A methionine, flexible and oily, sits among leucines and phenylalanines on a mostly helical surface edged with charged side chains. This is the binding site on the target, an Hpt domain-containing protein from Coprobacillaceae.

Target sequence: MNLKEAYQQFGGDYQGVMTRLQNEEMITRLAKKFIDDESYQSLKENLEKNNIDEAFRFVHTLKGICSNFGFNDLYESSCLLTEELRNRQTEHVEEYFKKITNDYEKVIQALKQLD

Starting nanobody sequence: QVQLQESGGGLVQAGGSLRLSCAASGRTSDEIRMGWFRQAPGKEREFVAAILMENGSKNYADSVKGRFTISRDNAKNTVYLQMNSLKPEDTAVYYCAAIVLYEGLRLRYYWGQGTQVTVSS

Modelled complex:
């Protein structure tokens, strides 16, 4: 699977990331490093422990990564949880985190299939 | 904390050549891409050329392919843009740009001050 196909699969903005970074080899190399990124797992662990301040830090980091690399579906779901936790609210945390998990798994599956 | 300093701009006749330099200082070991953008009066900034620091892979805008060459001197932390067969349409402020990987997957973008290139008929 090539980079453009992977972005289509996980709901990414291929044109946007190409405009910002201008180099497909660089994007591929750096995007594949996301497979080993700990932000999602750290977010999950801190939500399970009700550590809201730390959970906010990690979802905010995850959102920033998604913005840089054009992971748009995951960016949008990360935005939802970021705003919930910024306001120290927990009413929608389970719902928003479930959406993050689904979007995250799409990204990871596609990145693992990159050539 | 990367600082980029462009040099080598100036006035040149159409058909002539110029070589731009961009010296990088500060935390330069984490640079992943360096390159050049340009902005002509009344136009938006546009991509010109870039070089991937890990393997030297080069990328060019269609408008400069075959005329411009990007290169790097690792010992000097400097990238170059050799501009040949210059046309009046190449007149612009040329900006050096760097993308630096910082703490995991955080990207930081750095820009130079720009250097003027003027190509006369």
């Amino acid at each position: 699977m090539n980079l453009k196909e992977a972005y289509q699969q996980f709901g990414g903005d291929y044109q946007g990331v190409m405009t910002r970074l201008q180099n497909e080899e660089m994007i591929t190399r750096l995007a594949k490093k996301f497979i080993d990124d700990e932000s999602y797992q750290s977010l999950k662990e801190n939500l399970e422990k009700n550590n809201i301040d730390e959970a906010f830090r990690f979802v905010h980091t995850l959102k920033g990564i998604c913005s840089n690399f054009g992971f748009n579906d995951l960016y949008e779901s990360s935005c939802l949880l970021t705003e919930e936790l910024r306001n120290r609210q927990t009413e929608h945390v389970e719902e928003y985190f479930k959406k993050i998990t689904n979007d995250y798994e799409k990204v990871i599956q596609a990145l693992k299939q990159l050539d | 904390q990367v600082q980029l300093q462009e040099s080598g701009g100036g006035l040149v006749q159409a058909g002539g050549s110029l070589r731009l330099s961009c010296a990088a200082s500060g935390r330069t070991s984490d640079e992943i891409r360096m390159g050049w953008f340009r902005q002509a009066p009344g136009k938006e900034r546009e991509f010109v050329a870039a070089i991937l620091m890990e393997n030297g892979s080069k990328n060019y805008a269609d408008s400069v392919k075959g005329r411009f060459t990007i290169s790097r001197d690792n010992a000097k932390n400097t990238v170059y843009l050799q501009m040949n067969s210059l046309k009046p349409e190449d007149t612009a402020v040329y900006y050096c740009a760097a993308i630096v990987l910082y703490e995991g997957l955080r990207l930081r973008y750095y820009w130079g001050q720009g250097t003027q290139v003027t190509v006369s008929s």

All structures and binding outcomes here are computed, not measured. Each design alters the parent sequence, meaning the best binder so far. Numbering runs sequentially along each chain, not by an antibody scheme.

## Design 1

Binder Leu52 rests on target Met26, while binder Asn59 and Arg106 hydrogen-bond to the target's Gln22 backbone and Thr61, respectively. Any binding penalty from p.Leu52Phe, p.Asn59Thr and p.Arg106Tyr?

Yes, a predicted penalty. No reliable bound arrangement emerges to explain it.

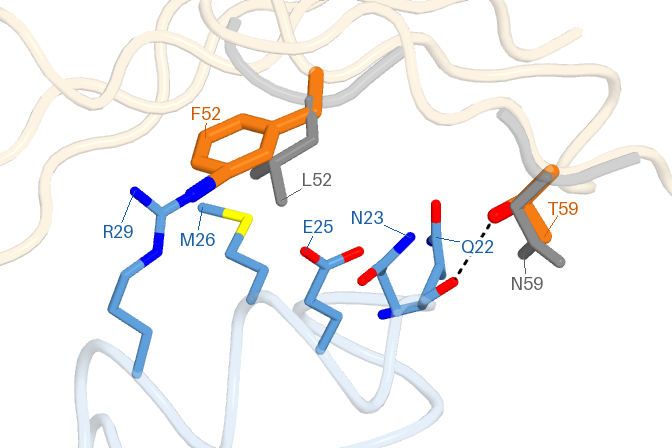
Replacements p.Leu52Phe and p.Asn59Thr near target Gln22 and Met26, with old side chains gray, new ones orange and target residues blue. These views use one predicted model apiece and draw its polar contacts as dashes; the text goes by what most predictions agree on, which may be fewer bonds.

## Design 2

Binder Ser57 hydrogen-bonds to target Glu25, which binder Asn55 brushes; binder Leu101 grazes target Leu30. Which direction does binding move with p.Asn55His, p.Ser57Val and p.Leu101Asn?

Downward, in the prediction. The pose is uncertain, but valine's lack of a hydroxyl may contribute.

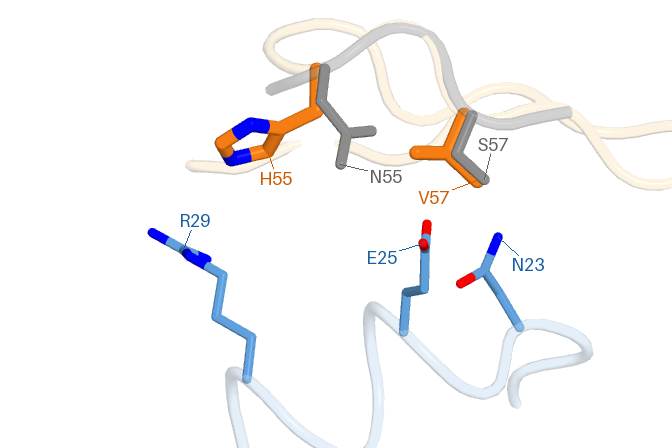
Replacements p.Ser57Val and p.Asn55His, overlaid on the parent pose near target Glu25.

## Design 3

Binder Leu52, Ser57, Arg106 and Tyr109 contact target Met26, Glu25, Thr61 and Leu21, respectively. Would p.Leu52Ser, p.Ser57Met, p.Arg106Ala and p.Tyr109Lys disrupt binding?

Yes, predicted binding is disrupted, with no dependable pose. Both packing and hydrogen bonds may suffer.

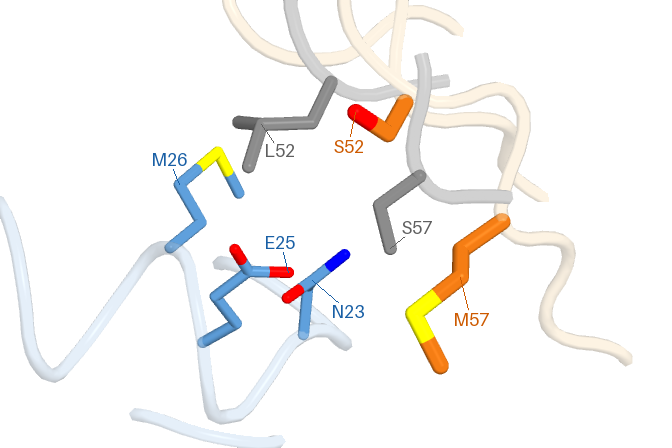
Replacements p.Leu52Ser and p.Ser57Met near target Glu25 and Met26.

## Design 4

Binder Ile32 lies against target Met26 and Leu30; binder Ile99 skims target Arg20, Leu21 and Met26. Do p.Ile32Gly and p.Ile99Val make a weaker binder?

No, a far stronger one is predicted. Binder Gly32 hardly reaches target Met26, but binder Val99 settles against target Leu21 and Met26. Binder Arg33 and Asn59 gain hydrogen bonds to the target's Arg20 backbone and Asn23. Smaller side chains may let the surfaces fit more closely. This becomes the parent sequence.

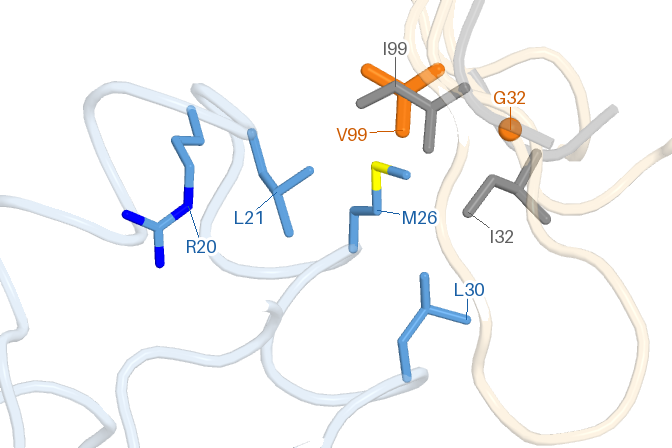
Replacements p.Ile99Val and p.Ile32Gly near target Leu21, Met26 and Leu30.

## Design 5

Binder Glu31 and Glu54 form salt bridges with target Lys33 and Arg29. Binder Val99 contacts target Leu21 and Met26, and binder Gly104 grazes target Ile65. True or false: with p.Glu31Asp, p.Glu54Ile, p.Val99Ile and p.Gly104Arg, binding falls below that of the parent sequence?

False; predicted binding is about as good. Binder Asp31 keeps its bridge, Ile54 retains only packing, and Arg104 meets target Thr61. Tolerating isoleucine again at binder position 99 hints that Gly32 matters more in design 4. The parent sequence stays.

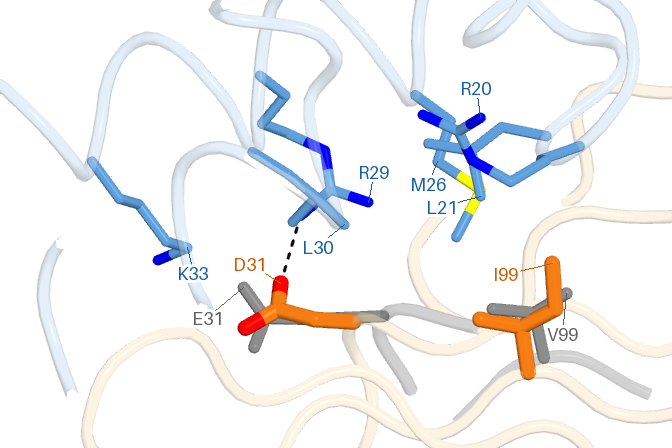
Replacements p.Glu31Asp and p.Val99Ile near target Leu21, Met26 and Lys33.

## Design 6

Binder Glu31, Gly32 and Ser57 meet target Lys33, Met26 and Glu25, respectively. Binder Leu105 nestles among target Lys33, Phe34, Asp37, Ile65 and Phe69. Is the variant with p.Glu31Gln, p.Gly32Met, p.Ser57Ala and p.Leu105Lys worse at binding?

Yes, far worse by prediction, with no trustworthy pose. Placing charged lysine in a largely oily patch is one plausible cause.

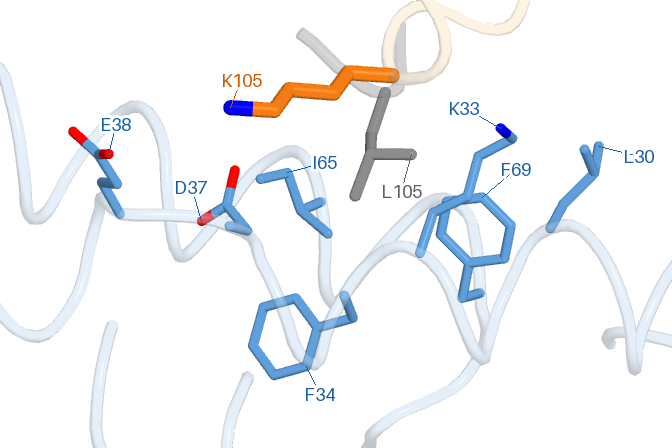
Replacement p.Leu105Lys, overlaid on the parent pose near target Phe34, Ile65 and Phe69.

## Design 7

Binder Arg33 hydrogen-bonds to the target's Arg20 backbone and leans on its Met26; binder Leu107 covers target Leu21, Asn68 and Phe69. Any binding penalty from p.Arg33Gln and p.Leu107Asp?

Yes, a large predicted one, and the placement is unresolved. Glutamine may lack the reach, and burying aspartate is probably costly.

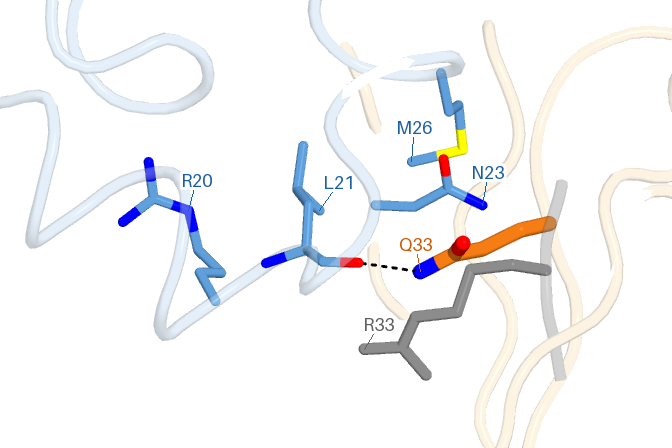
Replacement p.Arg33Gln near target Arg20 and Met26.

## Design 8

Binder Glu31, Leu101 and Leu105 all contact target Lys33, while binder Leu52 spans target Asn23, Glu25 and Met26. Which direction does binding move with p.Glu31Val, p.Leu52Val, p.Leu101Arg and p.Leu105Val?

Sharply downward, as computed, without a credible pose. Shorter valines may leave gaps, and arginine may repel the target lysine.

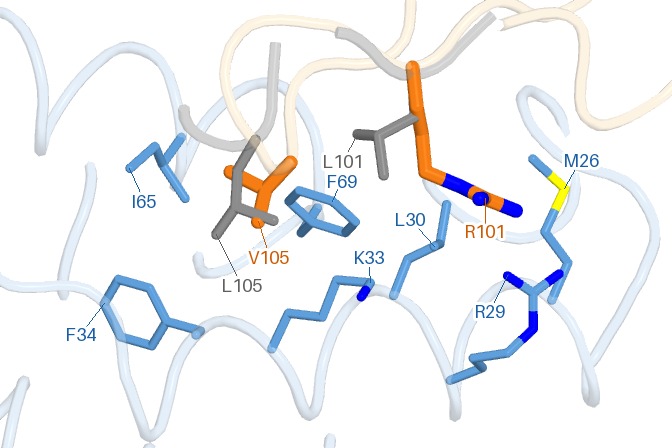
Replacements p.Leu105Val and p.Leu101Arg, overlaid on the parent pose near target Leu30, Lys33 and Phe34.

## Design 9

Binder Glu31, Glu54 and Ser57 pair with target Lys33, Arg29 and Glu25; binder Met53 has no lasting contact. Would p.Glu31Asp, p.Met53Thr, p.Glu54Ile and p.Ser57Asn disrupt binding?

No, they enhance predicted binding. Binder Ile54 gives up a salt bridge, but Asp31 now bridges both target Arg29 and Lys33. Binder Asn57, whose amide can donate and accept hydrogen bonds, links to target Asn23 and Glu25. This wider polar network may explain the gain. All four replacements enter the parent sequence.

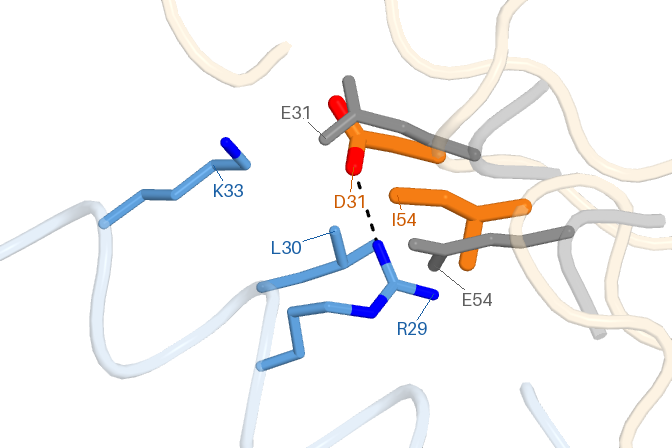
Replacements p.Glu31Asp and p.Glu54Ile near target Arg29, Leu30 and Lys33.

## Design 10

Binder Leu105 occupies the patch around target Phe34, and binder Tyr109 lies on target Arg20 and Leu21. True or false: with p.Leu105Ile and p.Tyr109Trp, the nanobody no longer binds as well?

False; it is predicted to bind about as well. Both residues cover much the same surfaces, probably because their chemistry changes little. Neither is kept.

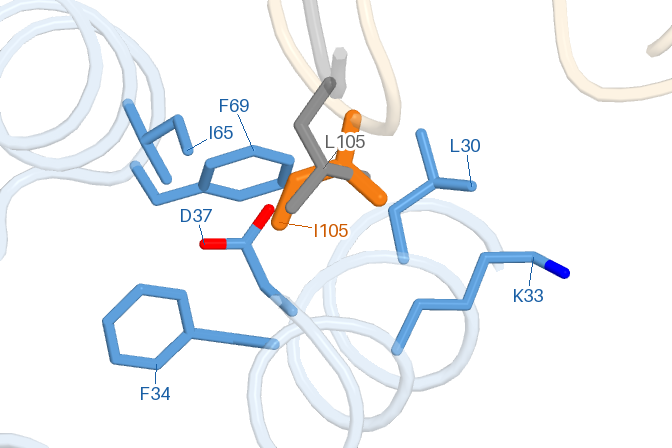
Replacement p.Leu105Ile near target Phe34, Ile65 and Phe69.

## Design 11

Binder Leu52, Leu101, Leu107 and Tyr109 have contacts including target Glu25, Lys33, Phe69 and Leu21, respectively. Is the variant with p.Leu52Ile, p.Leu101Asn, p.Leu107Phe and p.Tyr109His worse at binding?

Yes, far worse as modelled. Binder Phe107 adds target Leu30, but the other three lose those partners, and binder Asp31 loses its bridge to target Lys33. The losses apparently outweigh the extra packing.

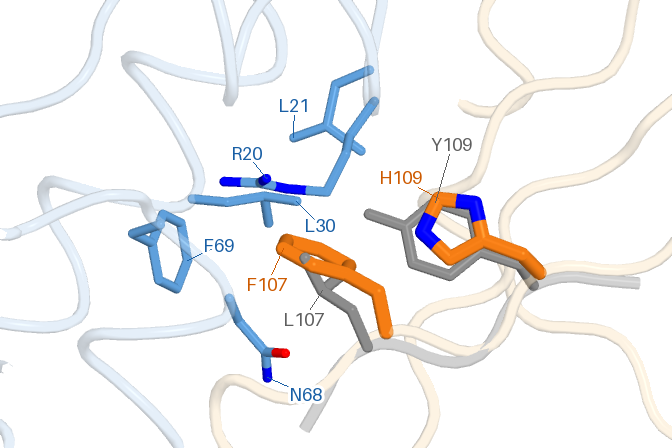
Replacements p.Leu107Phe and p.Tyr109His near target Arg20, Leu21 and Phe69.

## Design 12

Binder Asn59 hydrogen-bonds to target Gln22 and Asn23, binder Val99 presses on target Leu21 and Met26, and binder Gly104 skims target Ile65. Any binding penalty from p.Asn59Leu, p.Val99Lys and p.Gly104Phe?

Yes, a heavy predicted penalty, with no settled pose. Leucine cannot make those hydrogen bonds, and lysine probably suits the oily surface poorly.

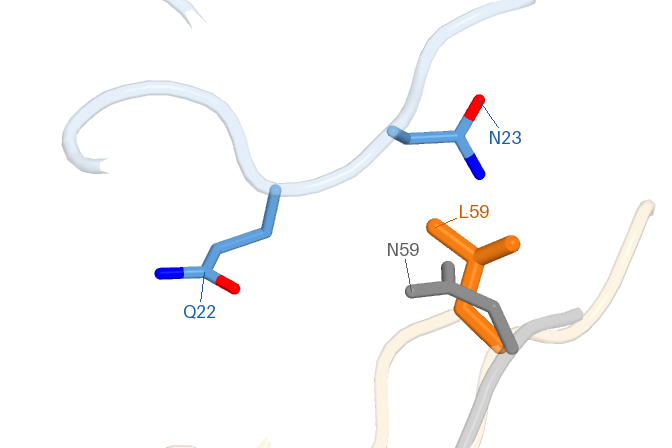
Replacement p.Asn59Leu, overlaid on the parent pose near target Gln22 and Asn23.

## Design 13

Binder Leu52, Leu105 and Leu107 sit around target Met26, Phe34 and Leu21, respectively. Which direction does binding move with p.Leu52Ile, p.Leu105Pro and p.Leu107Met?

Steeply downward, by prediction. Packing largely survives and binder Arg106 gains contacts, while binder Asp31 and Asn57 lose bonds to target Lys33 and Asn23. The contacts do not readily explain so large a drop.

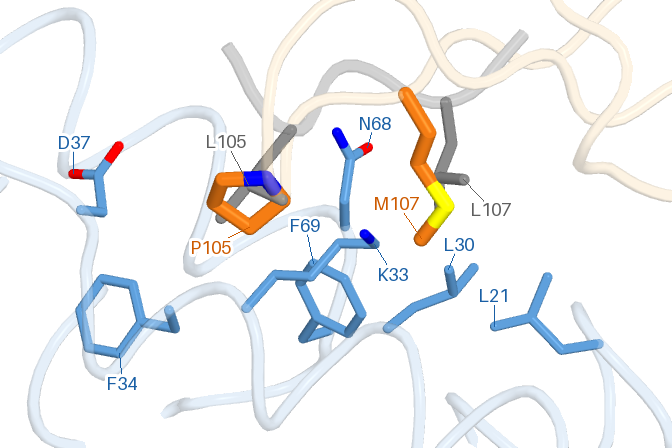
Replacements p.Leu105Pro and p.Leu107Met near target Leu21, Phe34 and Phe69.

## Design 14

Binder Arg33 and Tyr109 both engage target Arg20, binder Asn57 bonds to target Asn23 and Glu25, and binder Glu103 has no stable partner. Do p.Arg33Met, p.Asn57Ser, p.Glu103Arg and p.Tyr109Asp make a weaker binder?

Yes, a much weaker one is predicted. Binder Asp109 forms a salt bridge with target Arg20, but hydrogen bonds to that residue's backbone and to target Asn23 vanish, which may explain the loss.

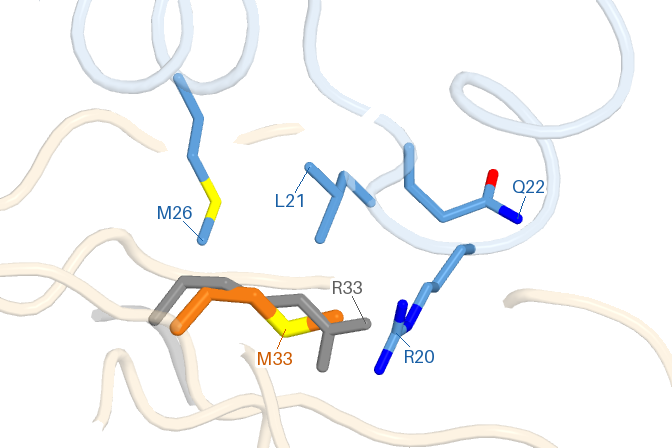
Replacement p.Arg33Met near target Arg20 and Met26.

## Design 15

Binder Arg33 holds the target's Arg20 backbone, and binder Leu105 fits against target Phe34 and Ile65. Would p.Arg33Val and p.Leu105Tyr disrupt binding?

Yes, predicted binding is severely disrupted, leaving the pose unclear. Valine cannot supply the hydrogen bond, and tyrosine may be too bulky.

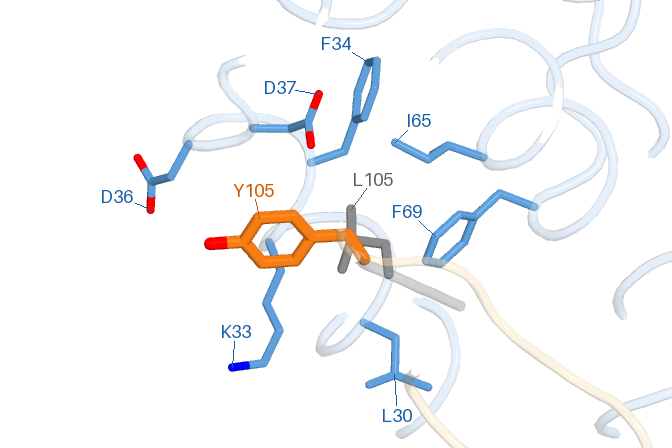
Replacement p.Leu105Tyr near target Phe34, Asp37 and Ile65.

## Design 16

Binder Thr28 and Arg108 lack persistent contacts, while Tyr109 rests on target Arg20 and Leu21. True or false: with p.Thr28Ile, p.Arg108Glu and p.Tyr109Asp, binding falls below that of the parent sequence?

False; predicted binding improves. Target Arg20 now forms a salt bridge with binder Asp109, brushes binder Glu108 and hydrogen-bonds to the binder's Leu107 backbone. Binder Ile28 stays out of steady contact. A more acidic loop plausibly suits this arginine. All three replacements are kept.

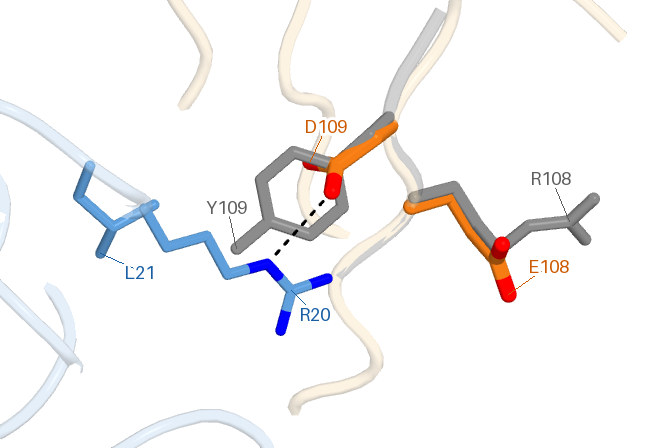
Replacements p.Tyr109Asp and p.Arg108Glu near target Arg20 and Leu21.

## What the target wants

Design 16 is best overall and is predicted to bind far better than the start. It combines the replacements of designs 4, 9 and 16.

Final sequence: QVQLQESGGGLVQAGGSLRLSCAASGRISDDGRMGWFRQAPGKEREFVAAILTINGNKNYADSVKGRFTISRDNAKNTVYLQMNSLKPEDTAVYYCAAVVLYEGLRLEDYWGQGTQVTVSS

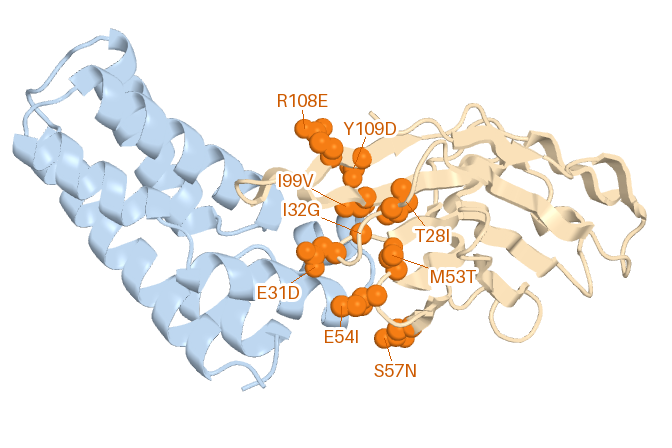
The final complex, with the target pale blue, the binder pale orange and side chains that differ from the start as orange spheres.

The predictions favor aliphatic binder residues on the target's oily center: Leu52, valine or isoleucine at 99, leucine or isoleucine at 105, and Leu107, with tiny Gly32 nearby. Around them, they favor hydrogen bonding from binder Arg33, Asn57 and Asn59 to the target stretch from Arg20 to Glu25. They also favor acids facing the basic rim, with binder Asp31 opposite target Arg29 and Lys33, and binder Asp109 opposite target Arg20.

They disfavor charge at binder positions 99, 105 and 107, and replacement of binder Arg33 or Asn59. Because every design changes several residues, these individual preferences remain inferences.